# Side-chain swaps in a minibinder against an Actinomycetota alpha/beta enzyme

The target is a putative hydrolase or acyltransferase of the alpha/beta superfamily from Actinomycetota, or one domain of it: MSSELSLDATTTSLAARSLGSRPYARVFVHGFAQTSRCMGPFGDLLAESDGLLAVDAPGHGRSVEHGEASIAQGAELLCATAGRTQYIGYSMGGRISLQAAITHSELVSSLVLIGATAGIEDQQELAQRREWDYQQAELLEQVGLDAFLQSWLDQPLFVGLPEGARFETERRTNTVEGLAASLRSAGTSSMSPLWDRLHLIQCPVLVLTGERDTRYCEVAEHLVAGIGSAATHEIIAGAGHAAHLEQPEATAAAVLKFQDPTEAPIQSPTDNNNA

The starting design is a 76-residue minibinder: SDEEEEAERAAKKQRLIDVYQELQDAHARGASDEELDDIKDRIRQAAKDYKEVAGLQGMLLYQYLLHVDITFFYPR

Folding the sequences together gives this model.
């Protein structure tokens, strides 16, 4: 592996770091309250195959200046940063990547979604979620980053995270200002729902969900139905919401298999180890 | 004693984790809305019980799980 490179945010782009060597074959977008350093072994396994960029999402990590970006504005920033490549998004990062695949279809050569949704269509449910997102932003501002992160990670949704995949040190490089802005501007309640626009996606799509994440497994079937024949859903056994962190080997294998589903088996990313 | 208090906190946290897993398992089985609602009420009660022994962290988690309909059932 070559040395890691670090890219600063600009007014039109996100901060990023590289894993592996050029050329970069993919970009990864993390979930809420993470950073570009929260990929763990999943990122290392992908980087053995091809280089990748890991971005700091708007309002996160070193992209704090973009905290007020909507999901749509986040997709603009992401595409300006990553260009034409495979887009991989987890949760909030999945919503940003899905938006990118719809509005910048020429730049998204394939799409991988991990535990992601296309938004909320029901107006009553949207209003309830908006109130909750804003309450979480106010709570964060009241109690501070450390207390908020501990509570966030203590959610039963994350009980399957290995200790090393909680990324508490990396998450603490976030700011109250950035995360609160993200909750208000890029929460699930803040995006225009994309369900009626899924048919505009023209690239191959892999939707990944953890077996224990039953709501997102249901959401994934709706995503596949809306996107059509270019999309498939794969369930990662033994994983919860953060499938790439709970089952990094299986999740990376699914991504790598999806990358070249029709290639003849002439050489795998590791074939040279035998020569 | 401090050991008794820590053991009580751990037990109540574990009960909260267990009842949340019950919700996931019931949803995967296609359980009725009535059964799911009963489990959600037990999650709220378990979160409330944990809150009373876990200080600020328990209060924060309780406020999150009070809205389990939103946190579990949306992203639809």
């Amino acid at each position: 592996m070559s040395s890691e490179l670090s890219l600063d945010a600009t007014t039109t782009s996100l901060a990023a770091r590289s894993l592996g060597s050029r050329p970069y074959a993919r970009v990864f977008v993390h979930g809420f309250a993470q950073t570009s350093r929260c990929m763990g072994p999943f990122g290392d396994l992908l980087a053995e195959s091809d280089g990748l960029l890991a971005v700091d999402a708007p309002g996160h990590g070193r992209s704090v200046e973009h905290g007020e970006a909507s999901i749509a504005q986040g997709a603009e920033l992401l595409c300006a940063t990553a260009g034409r490549t495979q887009y991989i998004g987890y949760s909030m990062g999945g919503r940003i990547s899905l938006q990118a695949a719809i509005t910048h279809s020429e730049l998204v050569s394939s799409l991988v979604l991990i535990g992601a949704t296309a938004g909320i269509e029901d107006q009553q449910e949207l209003a309830q979620r908006r109130e909750w997102d804003y309450q979480q932003a106010e709570l964060l501002e009241q109690v501070g980053l450390d207390a908020f992160l501990q509570s966030w990670l203590d959610q039963p949704l994350f009980v399957g995270l290995p200790e090393g995949a909680r990324f508490e040190t990396e998450r603490r490089t976030n700011t109250v200002e950035g995360l609160a802005a993200s909750l208000r501007s890029a929460g699930t309640s803040s995006m225009s729902p994309l369900w009626d626009r899924l048919h505009l996606i023209q690239c191959p799509v892999l939707v990944l969900t953890g077996e224990r994440d039953t709501r997102y497994c249901e959401v994934a079937e709706h995503l596949v139905a809306g996107i059509g024949s270019a999309a498939t859903h794969e369930i990662i056994a033994g994983a919860g919401h953060a499938a790439h962190l709970e089952q990094p080997e299986a999740t990376a294998a699914a991504v790598l298999k999806f990358q070249d589903p029709t290639e003849a088996p002439i050489q795998s990313p590791t074939d040279n180890n035998n020569a | 004693s401090d050991e008794e208090e820590e053991a009580e906190r751990a037990a109540k946290k574990q009960r909260l984790i267990d009842v949340y897993q019950e919700l996931q398992d019931a949803h995967a089985r296609g359980a009725s809305d009535e059964e799911l609602d009963d489990i959600k009420d037990r999650i709220r009660q378990a979160a409330k019980d944990y809150k009373e022994v876990a200080g600020l962290q328990g209060m924060l988690l309780y406020q999150y799980l009070l809205h389990v309909d939103i946190t579990f059932f949306y992203p639809r």

The binder's first and third helices meet around the target loop bearing Pro156 and Val159, and its C-terminal stretch lies against target Glu125, Arg129, Trp132, Arg215 and Tyr216. All structures and effects on binding here are computed predictions, not measurements. Each trial makes one swap in the reference, the best design so far.

## Trial 1: L60F

Binder Leu60, in helix 3, rests against target Leu139, Val143 and Ser151. What does phenylalanine do here?

Result: Predicted binding is weaker, so the starting design remains the reference. No reliable pose emerges, but the ring may be too bulky for this patch.

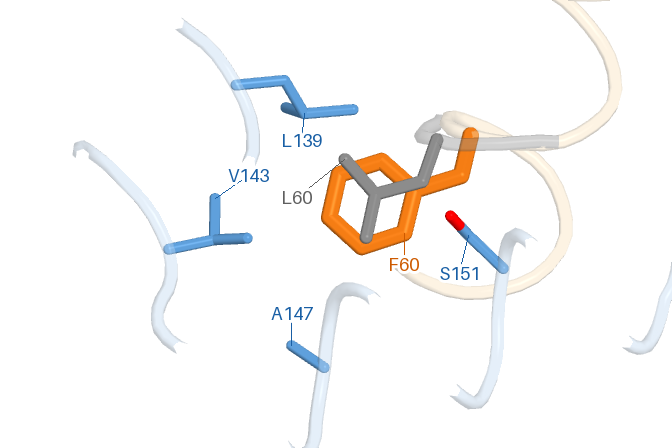
L60F near target Leu139, Val143 and Ser151, with the old side chain gray, the new one orange and target residues blue. Here and below, any dashes link polar atoms that lie close in one sampled model; the text counts only contacts that most of the models share.

## Trial 2: I70D

In helix 4, binder Ile70 lies against target Gln128 and Arg129. How does aspartate compare?

Result: The modelled interaction gets much weaker, and Ile70 stays. The variant's placement is uncertain. Despite the nearby arginine, a carboxylate probably cannot replace nonpolar packing.

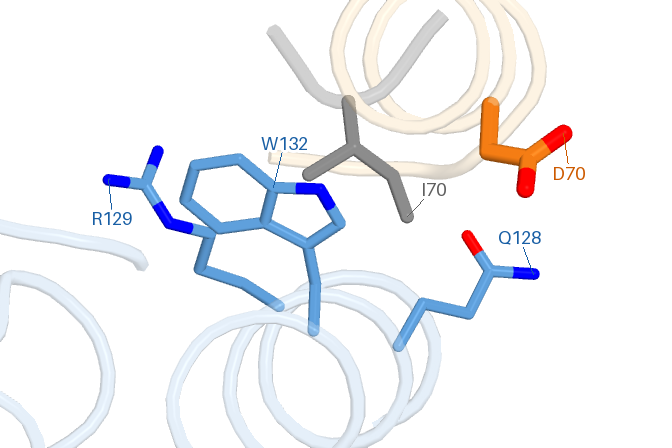
I70D beside target Gln128, Arg129 and Trp132.

## Trial 3: P75V

Pro75, in the binder's tail, contacts target Tyr216. What happens with valine?

Result: Predicted binding is far weaker, so proline is kept. There is no dependable pose to inspect, though proline's ring may hold the tail in a shape that fits.

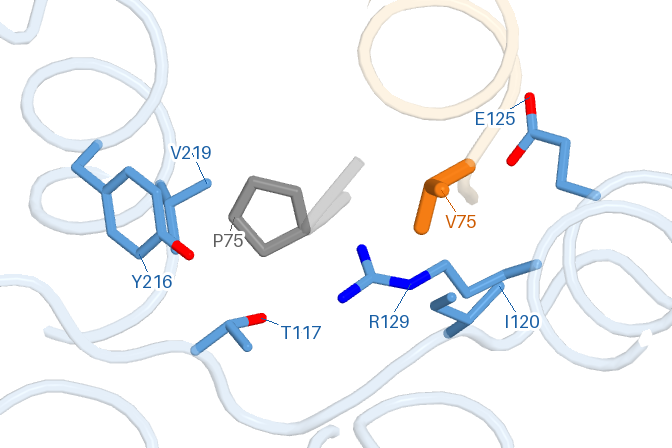
P75V among target Ile120, Arg129 and Tyr216.

## Trial 4: Y74K

Binder Tyr74 touches target Ile120 and hydrogen-bonds to Glu125 and, through its own backbone, Arg129. How does lysine fare?

Result: The modelled interaction weakens, and the reference keeps tyrosine. The new contacts are unclear. Lysine could pair with the glutamate but presumably misses the ring's packing.

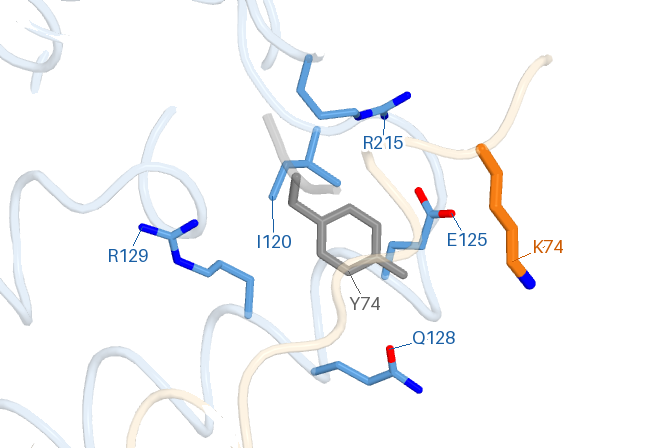
Y74K with target Ile120, Glu125 and Arg129.

## Trial 5: H67V

His67, in a binder loop, leans on target Trp132. What follows when it becomes valine?

Result: Predicted binding is weaker, leaving His67 in place. The pose is unresolved, but a short branched side chain may cover the tryptophan less well than a flat ring.

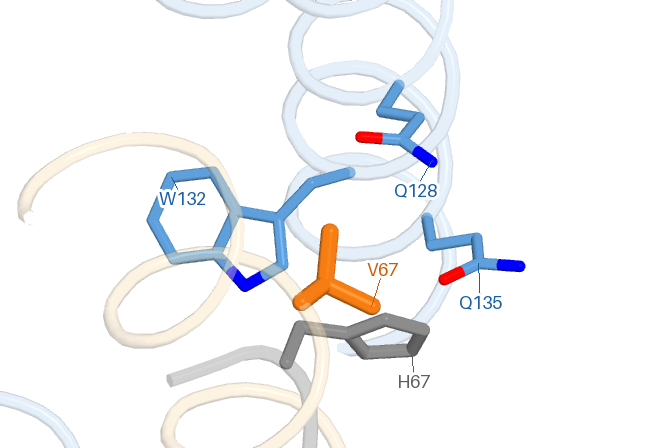
H67V near target Gln128, Trp132 and Gln135.

## Trial 6: I70N

What does neutral asparagine do in place of binder Ile70, which contacts target Gln128 and Arg129?

Result: The modelled interaction gets weaker, and isoleucine again stays. Neither polar variant gives a trustworthy pose. Together they suggest that nonpolar packing matters here and that aspartate's charge adds a further cost.

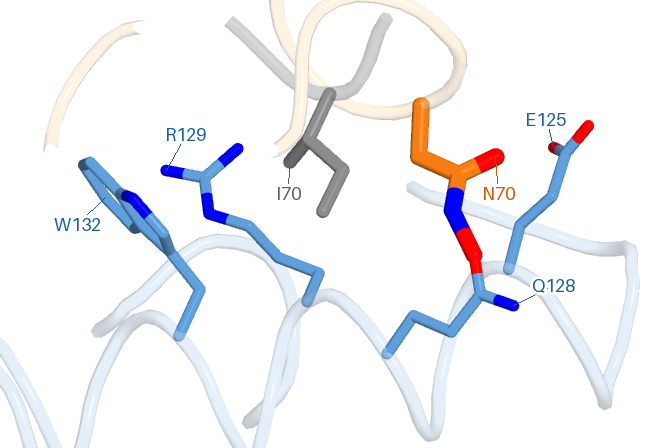
I70N beside target Glu125, Gln128 and Arg129.

## Trial 7: H27S

In helix 1, binder His27 rests on target Thr214 and hydrogen-bonds to it and to Glu218. What does serine change?

Result: Predicted binding is about the same, and the reference stands. Ser27 only grazes target Glu218. New hydrogen bonds, from binder Gln24 to target Thr214 and from the binder's Pro75 backbone to target Thr188, may offset the loss.

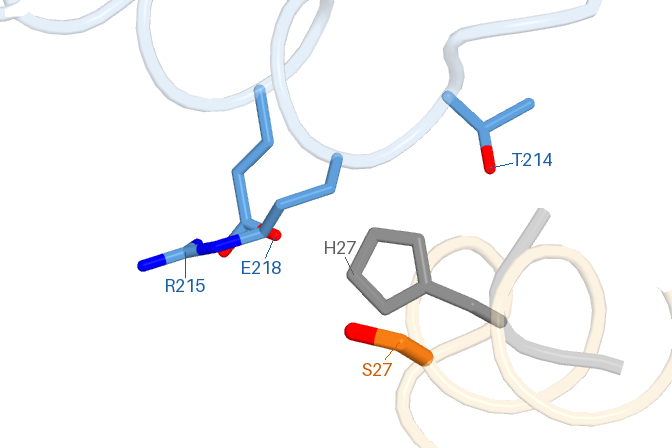
H27S with target Thr214, Arg215 and Glu218.

## Trial 8: I17L

Binder Ile17, also in helix 1, meets target Val159. How does its isomer leucine compare?

Result: Leucine weakens the modelled interaction and is not kept. With no reliable pose, contacts cannot explain this, although the position of the side chain's branch may matter.

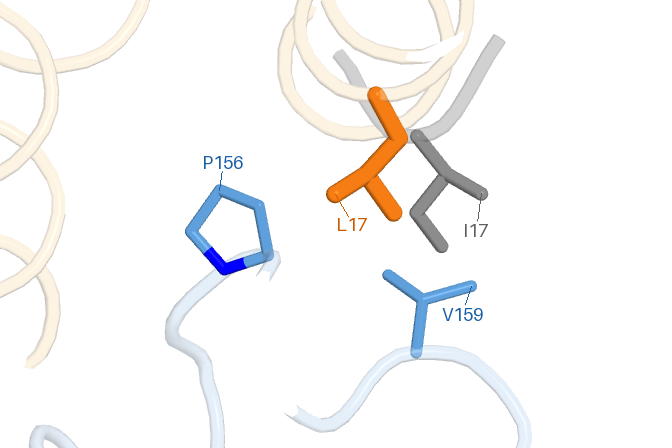
I17L next to target Pro156 and Val159.

## Trial 9: Q24M

From helix 1, binder Gln24 hydrogen-bonds to the backbone of target Arg212. What is the effect of methionine?

Result: Predicted binding is weaker, so Gln24 remains. The variant cannot be placed with confidence, but methionine's lack of a side-chain hydrogen-bond donor is a plausible cause.

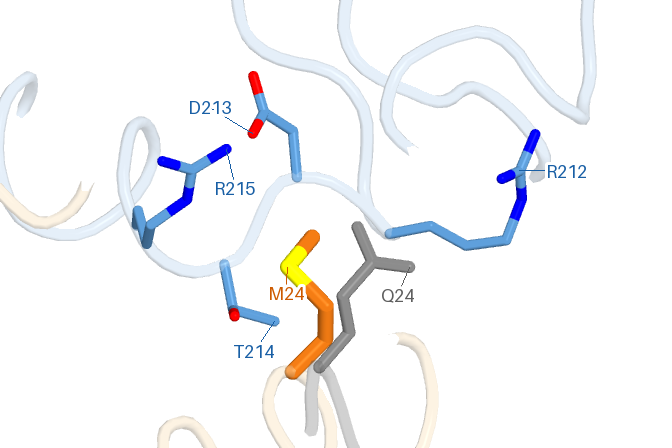
Q24M near target Arg212, Asp213 and Thr214.

## Trial 10: L65F

Binder Leu65, in helix 3, sits against target Pro156. What if it becomes phenylalanine?

Result: The modelled interaction is essentially unchanged, and the reference keeps leucine. Phe65 touches the same proline, while binder Leu60 loses contact with target Val143. Either nonpolar side chain seems to serve.

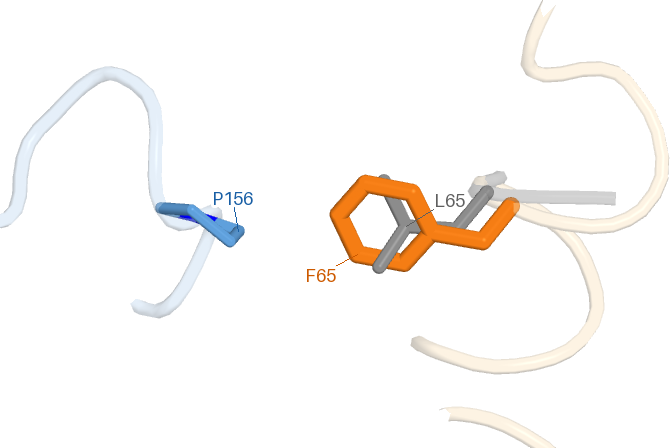
L65F beside target Pro156.

## Trial 11: F73E

Binder Phe73, in helix 4, lies along target Arg215 and makes a backbone hydrogen bond to it. How does glutamate fare?

Result: Predicted binding is much weaker, and the swap is dropped. No clear pose emerges. Repulsion from nearby acidic target residues may outweigh any attraction to the arginine.

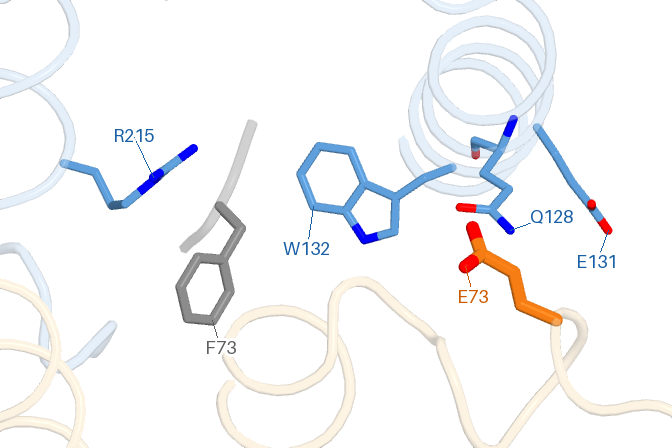
F73E among target Glu131, Trp132 and Arg215.

## Trial 12: L56P

Leu56, in the binder's third helix, touches target Val143. What does proline do there?

Result: Predicted binding holds about level, so the reference is unchanged. Pro56 makes no lasting target contact, and binder Gln57 loses its hydrogen bonds to the backbone of target Ala147 and Ser151. These contacts appear to contribute little.

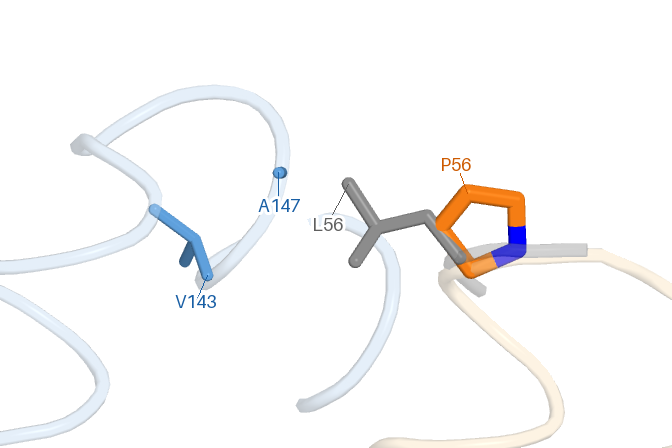
L56P near target Val143 and Ala147.

## Trial 13: R76A

The binder's last residue, Arg76, only brushes target Glu121. What happens with alanine?

Result: The modelled interaction gets stronger, and this variant becomes the reference. Ala76 rests against target Trp152, and its backbone hydrogen-bonds to target Ser91. A small side chain probably lets the tail settle closer.

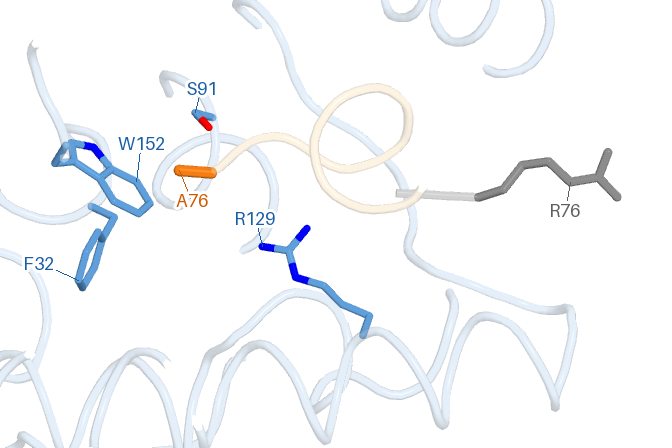
R76A with target Ser91, Arg129 and Trp152.

## Trial 14: F73K

Binder Phe73 contacts target Arg215 through both packing and a backbone hydrogen bond. How does lysine compare?

Result: Predicted binding is much stronger, making F73K/R76A the reference. Lys73 lies against target Arg215 and Glu125 and forms a salt bridge with the latter. Binder Ile70 now reaches target Glu125, while binder Pro75 adds contact with target Arg215 and a backbone hydrogen bond to Tyr216. Binder Ala76 loses its Ser91 and Trp152 contacts, and binder Gln24 loses a hydrogen bond to target Thr214. Charge pairing likely drives the gain, which also fits glutamate's opposite effect.

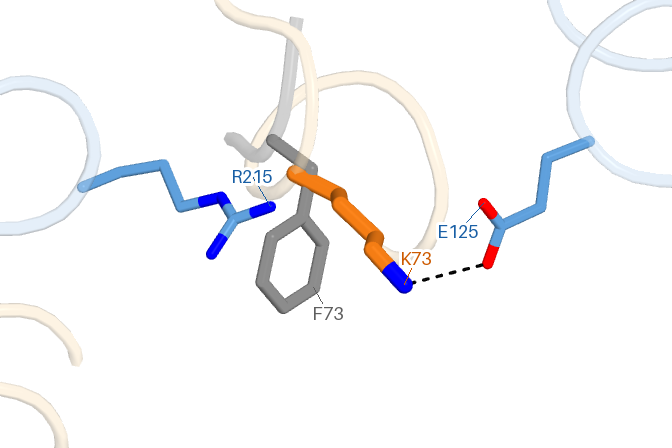
F73K beside target Glu125 and Arg215.

## Trial 15: K73G

Binder Lys73 pairs with target Glu125 and touches Arg215. What follows from a swap to glycine?

Result: The modelled interaction becomes far weaker, and lysine stays. The pose is uncertain, but glycine offers neither a salt bridge nor side-chain packing, and it may also loosen helix 4.

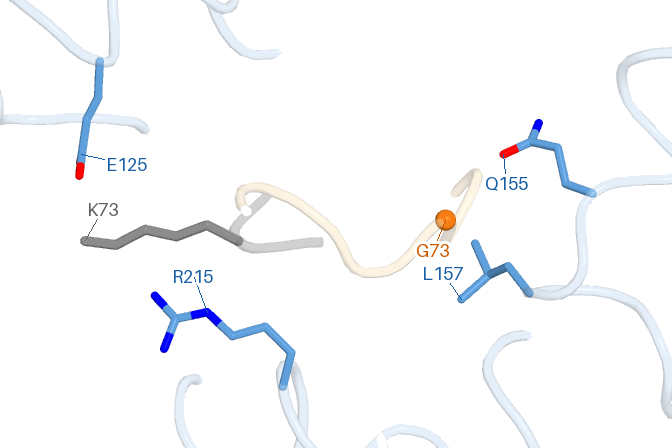
K73G near target Glu125, Leu157 and Arg215.

## Trial 16: Y64M

In helix 3, binder Tyr64 contacts target Trp132 and Gln155, hydrogen-bonding to the latter. What does methionine change?

Result: Predicted binding is stronger, and the swap joins the reference. Met64 nestles among target Phe148, Ser151, Trp152 and Gln155, with a backbone hydrogen bond to Trp132. Binder Leu16 gains contact with target Pro156, and the backbone of binder Gln57 hydrogen-bonds to target Ser151. A flexible nonpolar chain probably fits this aromatic-lined recess better than a rigid ring.

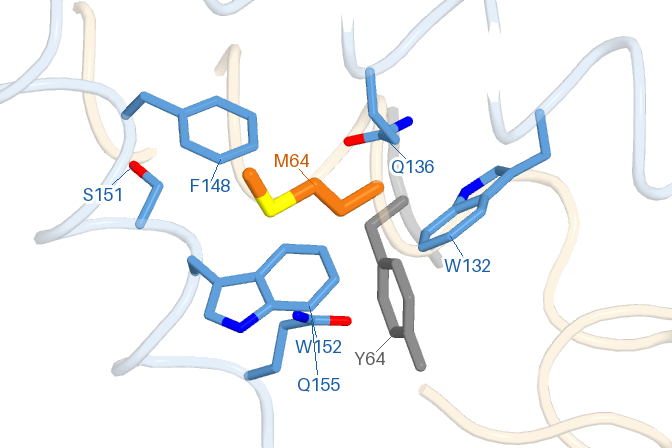
Y64M among target Trp132, Phe148, Trp152 and Gln155.

## The resulting design

The best design overall is Y64M/F73K/R76A, with predicted binding far stronger than the start's: SDEEEEAERAAKKQRLIDVYQELQDAHARGASDEELDDIKDRIRQAAKDYKEVAGLQGMLLYQMLLHVDITFKYPA

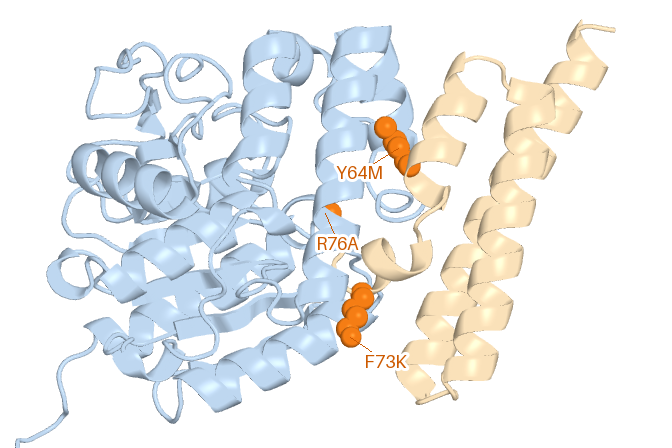
The whole final complex, with the target pale blue, the binder pale orange and the Y64M/F73K/R76A side chains as orange spheres.

## What this target wants from a binder

The predictions favor a closely fitted C-terminal stretch, where the largest effects arise. They call for nonpolar Ile70 against target Gln128 and Arg129, a long positive side chain at binder position 73 for target Glu125, Tyr74 against target Ile120 and Glu125, Pro75 against target Tyr216, and a small residue at 76.

Elsewhere they favor flexible methionine at 64 for target Phe148 and Trp152, leucine at 60 for target Leu139 and Val143, and the His67 ring on target Trp132. In helix 1 they prefer Ile17 against target Val159 and hydrogen-bonding Gln24 at target Arg212. Binder positions 27, 56 and 65 each tolerate the one swap tried.

The swaps most harmful to predicted binding, and so the first to avoid, put an acid at 70 or 73, glycine at 73 or valine at 75.